The binder covered a largely helical surface of a toxin from Rhodobacterales. Aromatic and aliphatic side chains lay among charged ones there, with a strand and a loop along one edge. The binder was a nanobody of 126 residues, numbered sequentially along its chain rather than by an antibody scheme.

Target sequence: MPETPKEVRLSPRAVSDLEAIWLYTFETWSLEQAETYHRSIIARLDRLARGELDGADAGHIRARYRKLAVGSHIAFYRETDFGVEVIRILHQAMDFDRHF

Starting nanobody: QVQLQESGGGLVQAGGSLRLSCAASGSTYGILLTGWYRQAPGKEREFVAGILSSGSTVYADSVKGRFTISRDNAKNTVYLQMNSLKPEDTAVYYCAVLILVSRSGGEPDSSPLTYWGQGTQVTVSS

Folding the sequences together gives this model.
Amino acid sequence: MPETPKEVRLSPRAVSDLEAIWLYTFETWSLEQAETYHRSIIARLDRLARGELDGADAGHIRARYRKLAVGSHIAFYRETDFGVEVIRILHQAMDFDRHF
Amino acid sequence: QVQLQESGGGLVQAGGSLRLSCAASGSTYGILLTGWYRQAPGKEREFVAGILSSGSTVYADSVKGRFTISRDNAKNTVYLQMNSLKPEDTAVYYCAVLILVSRSGGEPDSSPLTYWGQGTQVTVSS
């Protein structure tokens, strides 16, 4: 019996987070770095959705939230029937409580 | 898959203007960035301008103040208005998109996140 493929879905705020990451990386480093870093983030999220990676509990932020390091950022997500929904992608040095 | 169609290239005198269009069709779901790149003969492809999903714009230094990127969401089309053209702007101009959304359908890591158009020639005569 074939299983339904698992997906990564991004909240509107997570889309904005990825946009800001791309722009910051472009301005600080280069276009090439911005594209490479973006691909690396998406690749890790795909592996997460496929069950090849597992995050850590982030229930202190909100019940059922989990977190996964993606480069210098932390992806906050919840597990769903379709795979994962990414809520935020925040720089590892941020005060996370102020961004939820 | 997303398909990109550029148009608006041509021959123009130095100091003139052209407007390039990049129409996106097919699966346009989850575009993070639409950008313009150019490649002159014998040179590497270089970034010109980009517009993010939010509408924020970025420009290469060589075109700031002369080129303006904009978007018409109703038509899924991104424009590059090129003013005060110089002979060194002569190149094939390519539209490209960077995709946010992970592919559905279960295949690991094989789908590209960057899709390119076929290119349109811009020639600026002195």
């Amino acid at each position: 019996m074939p299983e339904t493929p698992k997906e990564v879905r991004l909240s509107p705020r997570a889309v904005s987070d990825l946009e800001a990451i791309w722009l910051y990386t472009f301005e600080t480093w280069s276009l090439e770095q911005a594209e490479t870093y973006h691909r690396s983030i998406i690749a890790r999220l795909d592996r997460l959705a496929r069950g090849e990676l597992d995050g850590a509990d982030a229930g202190h932020i909100r019940a059922r939230y989990r977190k996964l390091a993606v480069g210098s950022h932390i992806a906050f997500y919840r597990e769903t029937d379709f795979g994962v929904e990414v809520i935020r992608i925040l720089h590892q040095a941020m005060d996370f409580d102020r961004h939820f | 898959q997303v398909q990109l169609q550029e148009s608006g290239g041509g021959l123009v005198q130095a100091g003139g203007s052209l407007r390039l269009s990049c129409a996106a069709s097919g699966s346009t779901y989850g575009i993070l960035l639409t950008g313009w790149y150019r490649q002159a003969p014998g040179k590497e492809r270089e970034f010109v301008a980009g517009i993010l999903s939010s509408g924020s714009t970025v420009y290469a230094d060589s075109v700031k103040g002369r080129f303006t990127i904009s978007r018409d969401n109703a038509k899924n089309t991104v424009y590059l208005q090129m003013n005060s053209l110089k002979p060194e702007d002569t190149a094939v101009y390519y539209c490209a998109v960077l995709i946010l959304v992970s592919r559905s359908g279960g295949e690991p890591d094989s789908s590209p996140l960057t899709y390119w158009g076929q290119g349109t020639q811009v020639t600026v005569s002195s």

At the start, the nanobody's CDR1 and CDR2 loops lay around the target's Glu19 and Trp22, and its framework met the target's Phe26, Leu31 and Glu35. CDR3 reached across the target's His38 toward Leu10, Asp46 and Arg50. All structures and effects described here came from computed predictions, and real binding may differ.

## Mutant 1: positions 58, 106 and 108

The first mutant had methionine in place of Val58 in CDR2, and phenylalanine in place of Gly106 and alanine in place of Pro108 in CDR3. Val58 had rested against the target's Trp22 and Phe26, Gly106 had grazed Pro5, and Pro108 had leaned on Arg50.

The combination was expected to hurt. Phe106 reached the target's Val8, Leu10 and Ile42, and Ala108 met Asp46, but Met58 kept only Phe26. The binder's Ser54 also lost a hydrogen bond to the target's Glu19, so the new hydrophobic contacts may not have repaid the losses.

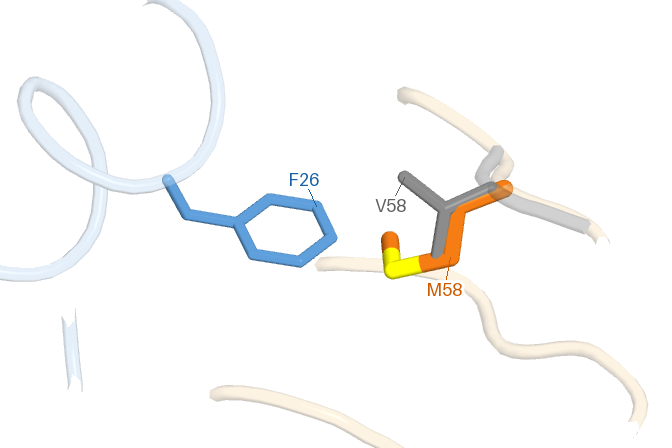
Methionine in place of Val58 near the target's Phe26, with the old side chain gray, the new one orange and the target blue. Each close-up shows one of several predicted models, with close polar atoms joined by dashes; a bond that most other predictions lack is treated as absent in the text.

## Mutant 2: positions 58, 109 and 113

This mutant had isoleucine in place of Val58, leucine in place of Asp109 and phenylalanine in place of Leu113. In CDR3, Asp109 had brushed the target's Ala43, and Leu113 had sat against Arg39 and Ile42.

Together they were expected to hurt. Ile58 traded the target's Trp22 for Leu23, Leu109 only skimmed Ile42 and Asp46, and Phe113 lost Ile42. Hydrogen bonds from the binder's Ser54 to the target's Glu19, and from Ile99 to the target's His38, also disappeared, suggesting a poorer overall fit.

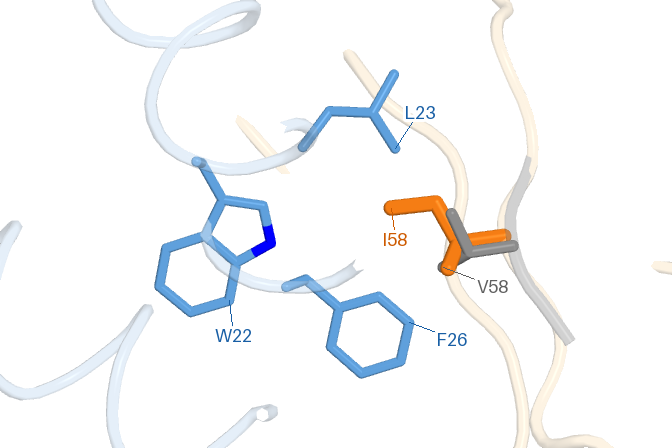
Isoleucine in place of Val58 beside the target's Trp22, Leu23 and Phe26.

## Mutant 3: position 104

The only mutation was proline in place of Ser104, a CDR3 residue with no lasting contact to the target.

It was expected to help, and this mutant became the best design so far. Pro104 settled against the target's Glu7. Proline restricts the backbone, so it may have steadied the long loop as well as adding a contact.

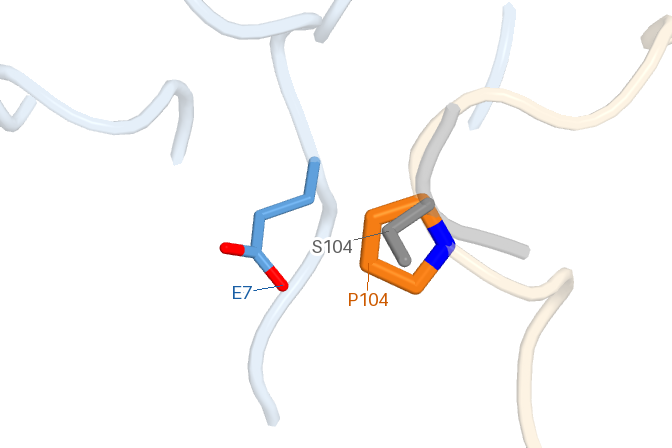
Proline in place of Ser104 next to the target's Glu7.

## Mutant 4: positions 32 and 58

Here there was phenylalanine in place of Leu32, in CDR1, and leucine in place of Val58. Leu32 had nestled among the target's Glu19, Trp22 and His38, while Val58 touched Trp22.

The pair was expected to hurt greatly. Phe32 added the target's Leu18, and Leu58 moved from Trp22 to Leu23. The binder's Ser53 and Ile99 lost backbone hydrogen bonds to the target's Glu19 and His38, perhaps because the extra bulk displaced the loops.

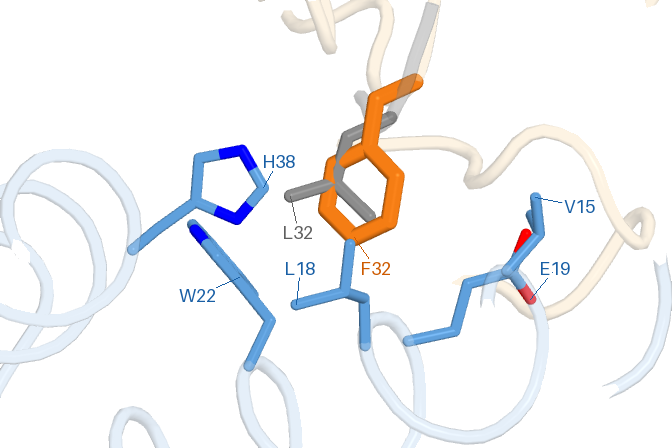
Phenylalanine in place of Leu32 among the target's Leu18, Glu19, Trp22 and His38.

## Mutant 5: position 107

This mutant had proline in place of Glu107, a CDR3 residue that made no regular contact with the target.

It was expected to make little difference and was not kept. Pro107 stayed clear of the target too, which may explain why the swap was tolerated.

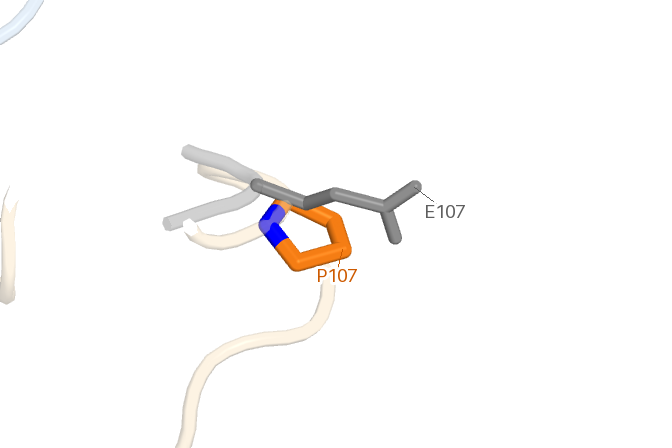
Proline in place of Glu107, with no target residue close enough to draw.

## Mutant 6: position 32

Next came tryptophan in place of Leu32, which had touched the target's Glu19, Trp22 and His38.

The mutation was expected to hurt badly. Trp32 touched the same residues, but the binder's Ser53 lost its backbone hydrogen bond to the target's Glu19, and Leu98 and Ile99 lost their hold on the target's His38. The large ring probably wedged neighbouring parts of the interface apart.

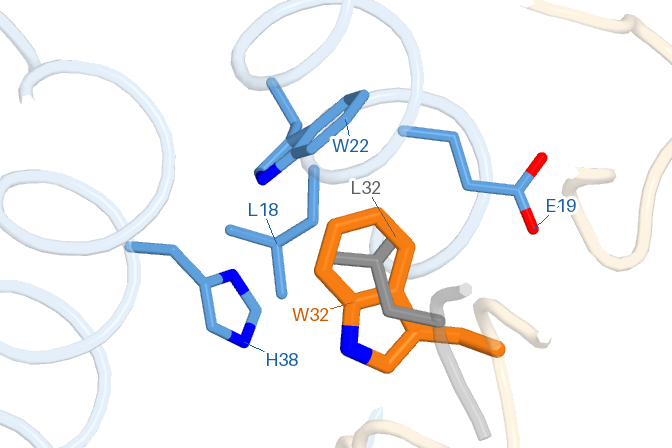
Tryptophan in place of Leu32 among the target's Leu18, Glu19, Trp22 and His38.

## Mutant 7: position 109

This mutant carried leucine in place of Asp109, which had no persistent target contact in the best design so far.

It was expected to hurt. Leu109 lay against the target's Ile42 and Asp46, while the binder's Pro108 left the target's Arg50 and Leu113 left the target's Ile42. The new leucine seemed to displace existing contacts rather than add to them.

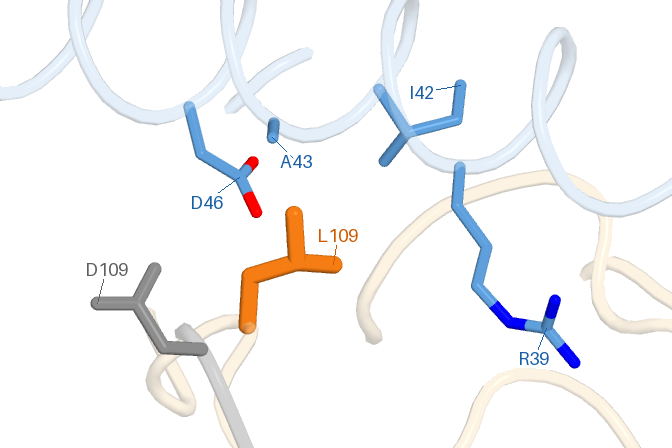
Leucine in place of Asp109 near the target's Arg39, Ile42, Ala43 and Asp46.

## Mutant 8: position 32

The mutation was histidine in place of Leu32, the side chain between the target's Glu19, Trp22 and His38.

This was expected to hurt severely. The binder could no longer be placed reliably, so there were no new contacts to read. A polar ring may be a poor substitute for leucine in this partly enclosed spot.

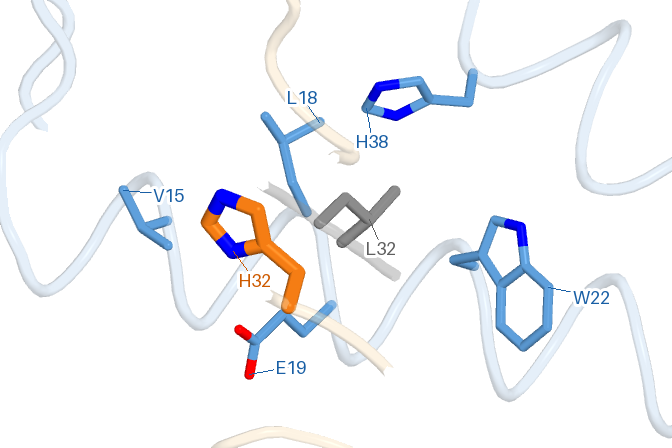
Histidine in place of Leu32, shown with the target's Glu19, Trp22 and His38.

## Mutant 9: positions 32 and 102

This mutant combined proline in place of Leu32 with glycine in place of Ser102. Leu32 had touched the target's Glu19, Trp22 and His38, and Ser102, in CDR3, had hydrogen-bonded to Asp46.

The two were expected to hurt heavily, and no dependable binding arrangement emerged. Proline has less reach than leucine and glycine has no hydroxyl, so either could have contributed.

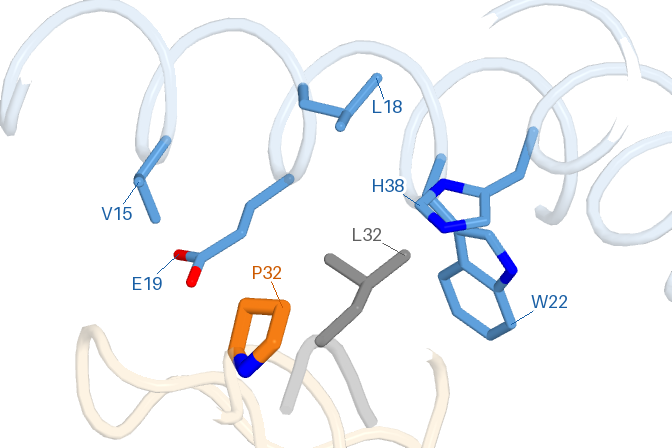
Proline in place of Leu32, shown with the target's Glu19, Trp22 and His38.

## Mutant 10: positions 102, 108 and 112

CDR3 received threonine in place of Ser102, glutamate in place of Pro108 and glycine in place of Pro112. Ser102 had bonded to the target's Asp46 and Pro108 had touched Arg50, while Pro112 had no regular partner.

The set was expected neither to help nor to hurt, and was left behind. Thr102 preserved the hydrogen bond, as its hydroxyl allowed, while Glu108 and Gly112 stayed off the target. At the target's Glu19, a contact gained by the binder's Leu52 may have offset a backbone hydrogen bond lost by Ser53.

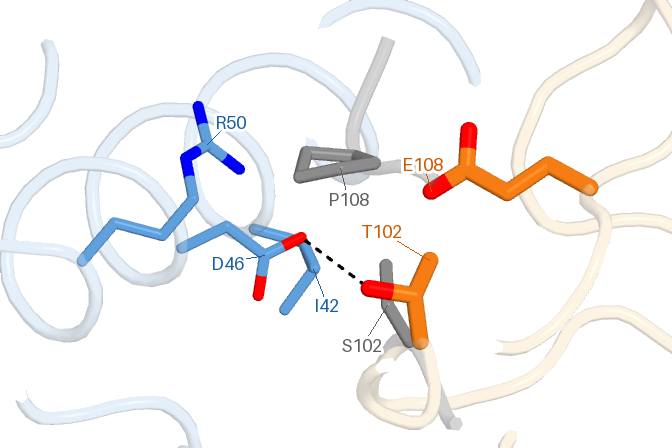
Threonine in place of Ser102 and glutamate in place of Pro108, with the target's Ile42, Asp46 and Arg50.

## Mutant 11: positions 101 and 110

This mutant had threonine in place of Val101 and proline in place of Ser110, both in CDR3. Val101 had rested on the target's Val8 and Leu10, and Ser110 had no settled contact.

The pair was expected to help and joined Pro104 in the best design so far. Thr101 only brushed the target's Val8 and Ile42, Pro110 stayed clear, and the binder's Pro104 and Pro108 eased away from the target's Glu7 and Arg50. However, the binder's Arg103 formed a salt bridge with the target's Asp46, despite the like charge of the target's Arg50 nearby. The benefit may have come from this rearrangement, though neither mutation was tested alone.

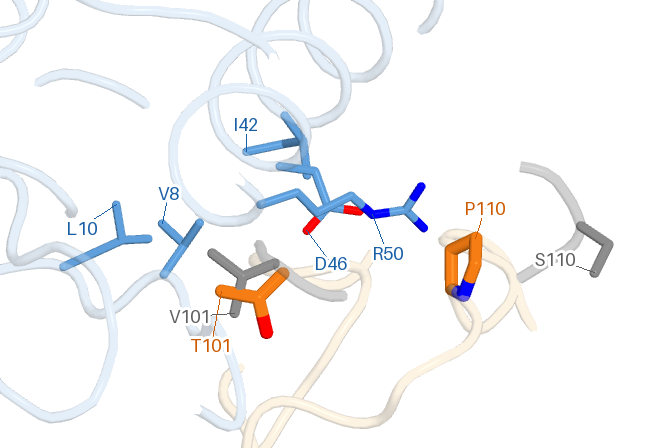
Threonine in place of Val101 and proline in place of Ser110, with the target's Val8, Leu10, Ile42, Asp46 and Arg50.

## Mutant 12: position 102

The single mutation was leucine in place of Ser102, whose hydroxyl had bonded to the target's Asp46.

It was expected to hurt greatly, and the binder's position became uncertain. Leucine cannot make that hydrogen bond, and the loop in this design may have been unable to accommodate its bulk.

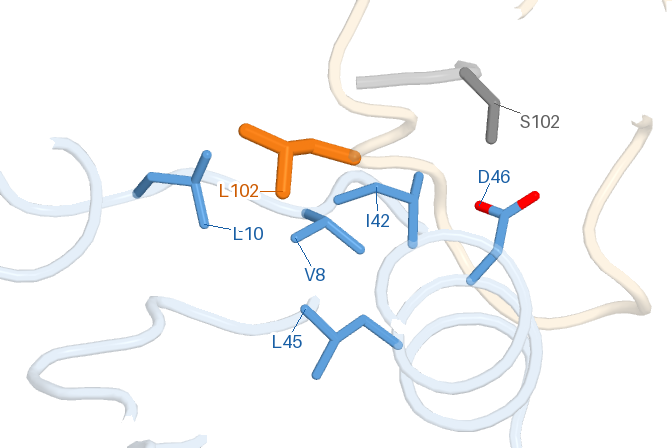
Leucine in place of Ser102, laid onto the earlier design's pose near the target's Ile42, Leu45 and Asp46.

## Mutant 13: position 107

Proline in place of Glu107 returned, now alongside Thr101 and Pro110. Glu107 still had no regular partner on the target.

This time the mutation was expected to hurt. Pro107 made no lasting contact, but the binder's Arg103 lost its salt bridge to the target's Asp46. A further proline may have bent the loop away from the shape that supported it.

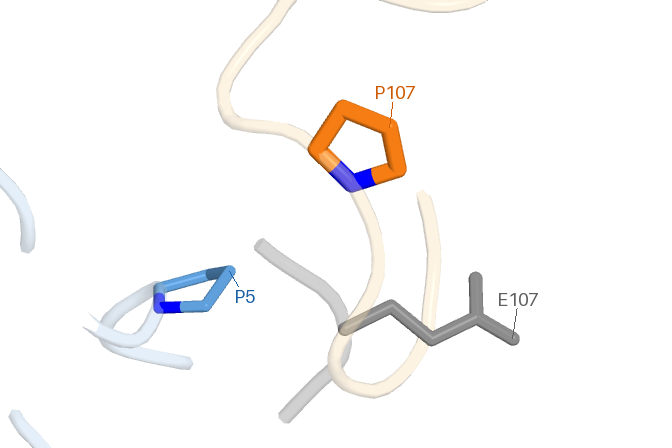
Proline in place of Glu107 near the target's Pro5.

## Mutant 14: position 33

This mutant had valine in place of Leu33, a CDR1 residue lying against the target's Trp22.

Little change was expected, and the mutation was not carried forward. Val33 still touched Trp22, and the binder's Leu32 gained the target's Leu18. The smaller hydrophobic side chain appeared sufficient.

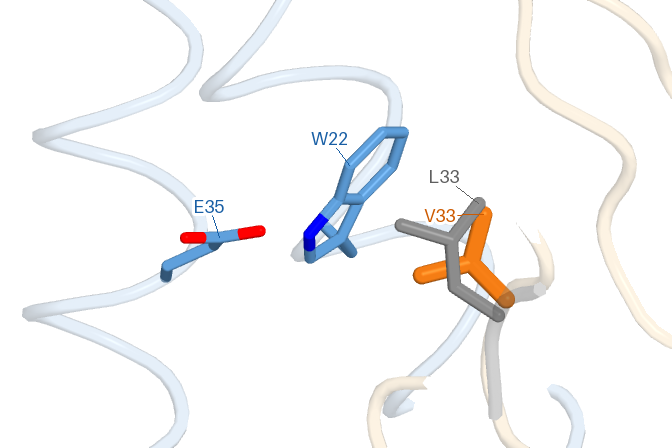
Valine in place of Leu33 beside the target's Trp22 and Glu35.

## Mutant 15: positions 32, 103 and 106

The mutations were glutamate in place of Leu32, lysine in place of Arg103 and tyrosine in place of Gly106. Leu32 had touched the target's Glu19, Trp22 and His38. Arg103 had paired with Asp46, lain against Arg50 and bonded to the backbone of Lys6, while Gly106 had skimmed Pro5, Lys6 and Glu7.

Together they were expected to hurt badly. The binder shifted, leaving Glu32 and Lys103 without stable contacts and Tyr106 against the target's Pro5. The binder's Ile31 moved onto the target's Val15, Leu18 and Glu19, and hydrogen bonds to Glu19 and His38 were lost. Repulsion between Glu32 and the target's Glu19 was one plausible cause, and the missing salt bridge another.

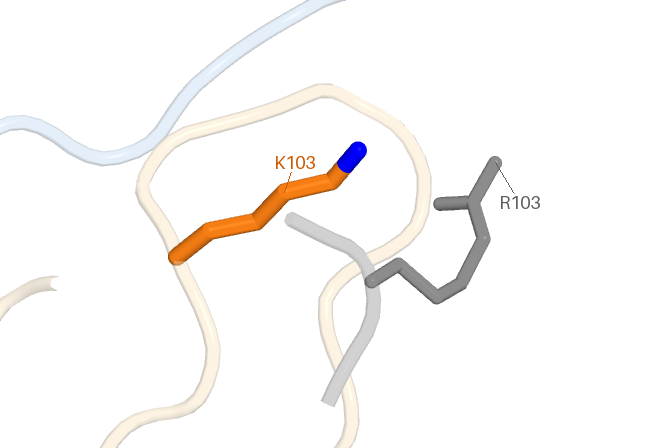
Lysine in place of Arg103, with no target residue close enough to draw.

## Mutant 16: positions 32 and 33

This mutant paired phenylalanine in place of Leu32 with valine in place of Leu33. Both leucines had touched the target's Trp22, and Leu32 had also met Glu19 and His38.

The pair was expected to hurt greatly. The old contacts survived and Phe32 added the target's Leu18, but the binder's Arg103 lost its salt bridge to the target's Asp46. Since Val33 alone had been tolerated, Phe32 was the likelier cause, although the local contacts did not explain that distant loss.

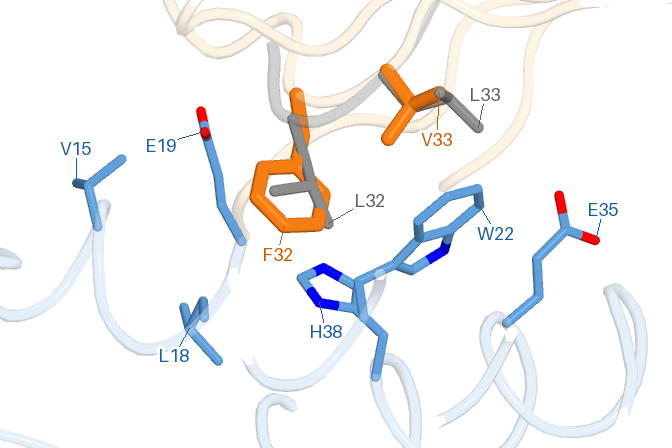
Phenylalanine in place of Leu32 and valine in place of Leu33, with the target's Leu18, Glu19, Trp22 and His38.

## Mutant 17: positions 32, 53 and 108

Here phenylalanine in place of Leu32 came with isoleucine in place of Ser53 and serine in place of Pro108. Leu32 had sat among the target's Glu19, Trp22 and His38, Ser53 in CDR2 had hydrogen-bonded to Glu19, and Pro108 had grazed Arg50.

The net effect was expected to be neutral, and the set was not kept. Phe32 again added the target's Leu18, Ile53 touched Val15 and held Glu19 through a backbone hydrogen bond, and Ser108 met Pro5. The binder's Leu100 lost the target's Val15. One or both accompanying mutations may have compensated for the phenylalanine.

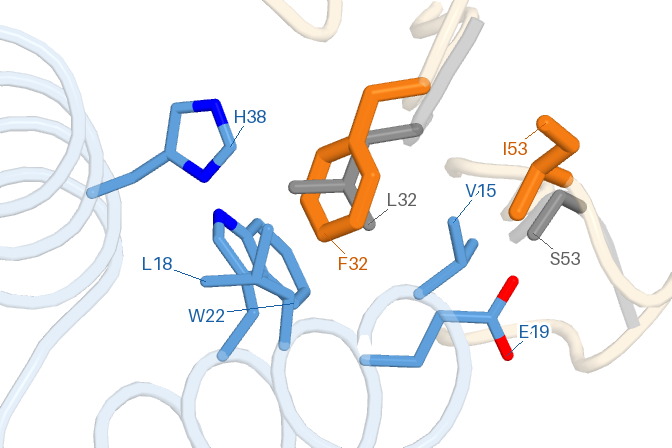
Phenylalanine in place of Leu32 and isoleucine in place of Ser53, with the target's Val15, Leu18, Glu19, Trp22 and His38.

## Mutant 18: positions 56, 102 and 108

This mutant had threonine in place of Ser56, leucine in place of Ser102 and serine in place of Pro108. Ser56, in CDR2, had no regular contact, Ser102 had bonded to the target's Asp46, and Pro108 had brushed Arg50.

The combination was expected to help and became the best design so far. Leu102 lay against the target's Ala43 and Asp46, Thr56 grazed Leu23, and Ser108 stayed off the target. The binder's Leu32 also gained the target's Leu18. Leu102 alone had been very unfavorable, so its company mattered. Removing the proline may have let CDR3 make room for it, but a role for Thr56 could not be excluded.

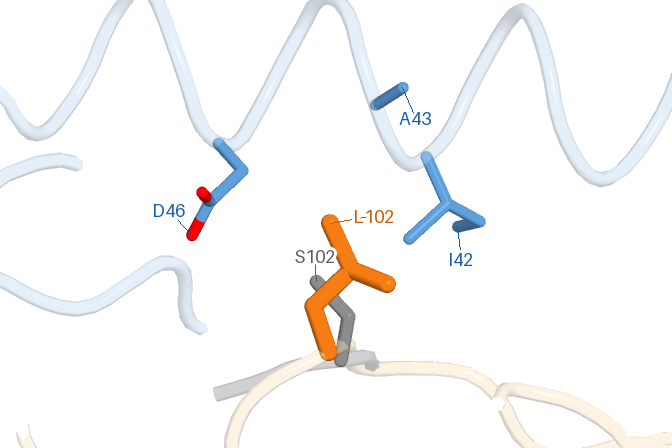
Leucine in place of Ser102 beside the target's Ile42, Ala43 and Asp46.

## What the predictions favored

Mutant 18 was the best design overall. It differed from the start by Thr56, Thr101, Leu102, Pro104, Ser108 and Pro110, which together were expected to help greatly, and its interface was predicted with confidence.

Final sequence: QVQLQESGGGLVQAGGSLRLSCAASGSTYGILLTGWYRQAPGKEREFVAGILSSGTTVYADSVKGRFTISRDNAKNTVYLQMNSLKPEDTAVYYCAVLILTLRPGGESDPSPLTYWGQGTQVTVSS

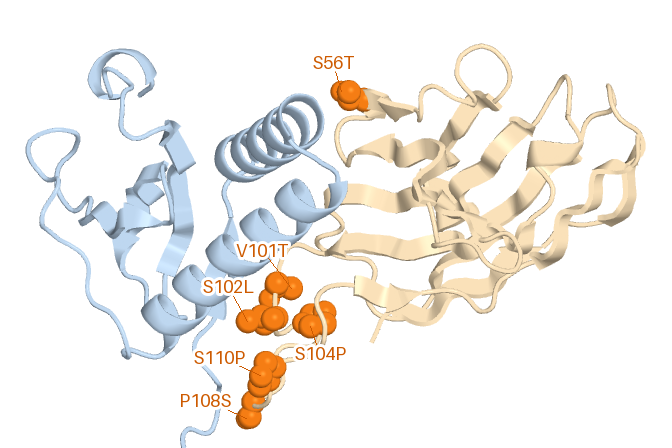
The whole final complex, with the target pale blue, the binder pale orange and the side chains that differ from the start as orange spheres.

The predictions favored medium-sized aliphatic side chains around the target's Trp22: leucine at binder position 32, leucine or valine at 33, and valine at 58. Around these, the binder's Ser53 and Ser54 hydrogen-bonded to the target's Glu19, and Leu98 and the backbone of Ile99 held the target's His38. The framework's Tyr37 and Phe47, never varied, covered the target's Phe26, Leu31 and Glu35.

In CDR3, the favored design kept leucines at 100 and 113, the first against the target's Leu10 and Val15 and the second against Arg39 and Ile42. It also paired the binder's Arg103 with the target's Asp46. Position 102 accepted a small hydroxyl side chain, or leucine when Thr56 and Ser108 came with it, and proline suited position 104.

The predictions argued against bulky, polar or charged residues at binder position 32, where only phenylalanine was tolerated, and only in one combination. They also disfavored leucine at 109, and proline at 107 once the salt bridge had formed. Extra hydrophobic contact was generally not favored when it cost the polar links to the target's Glu19, His38 or Asp46.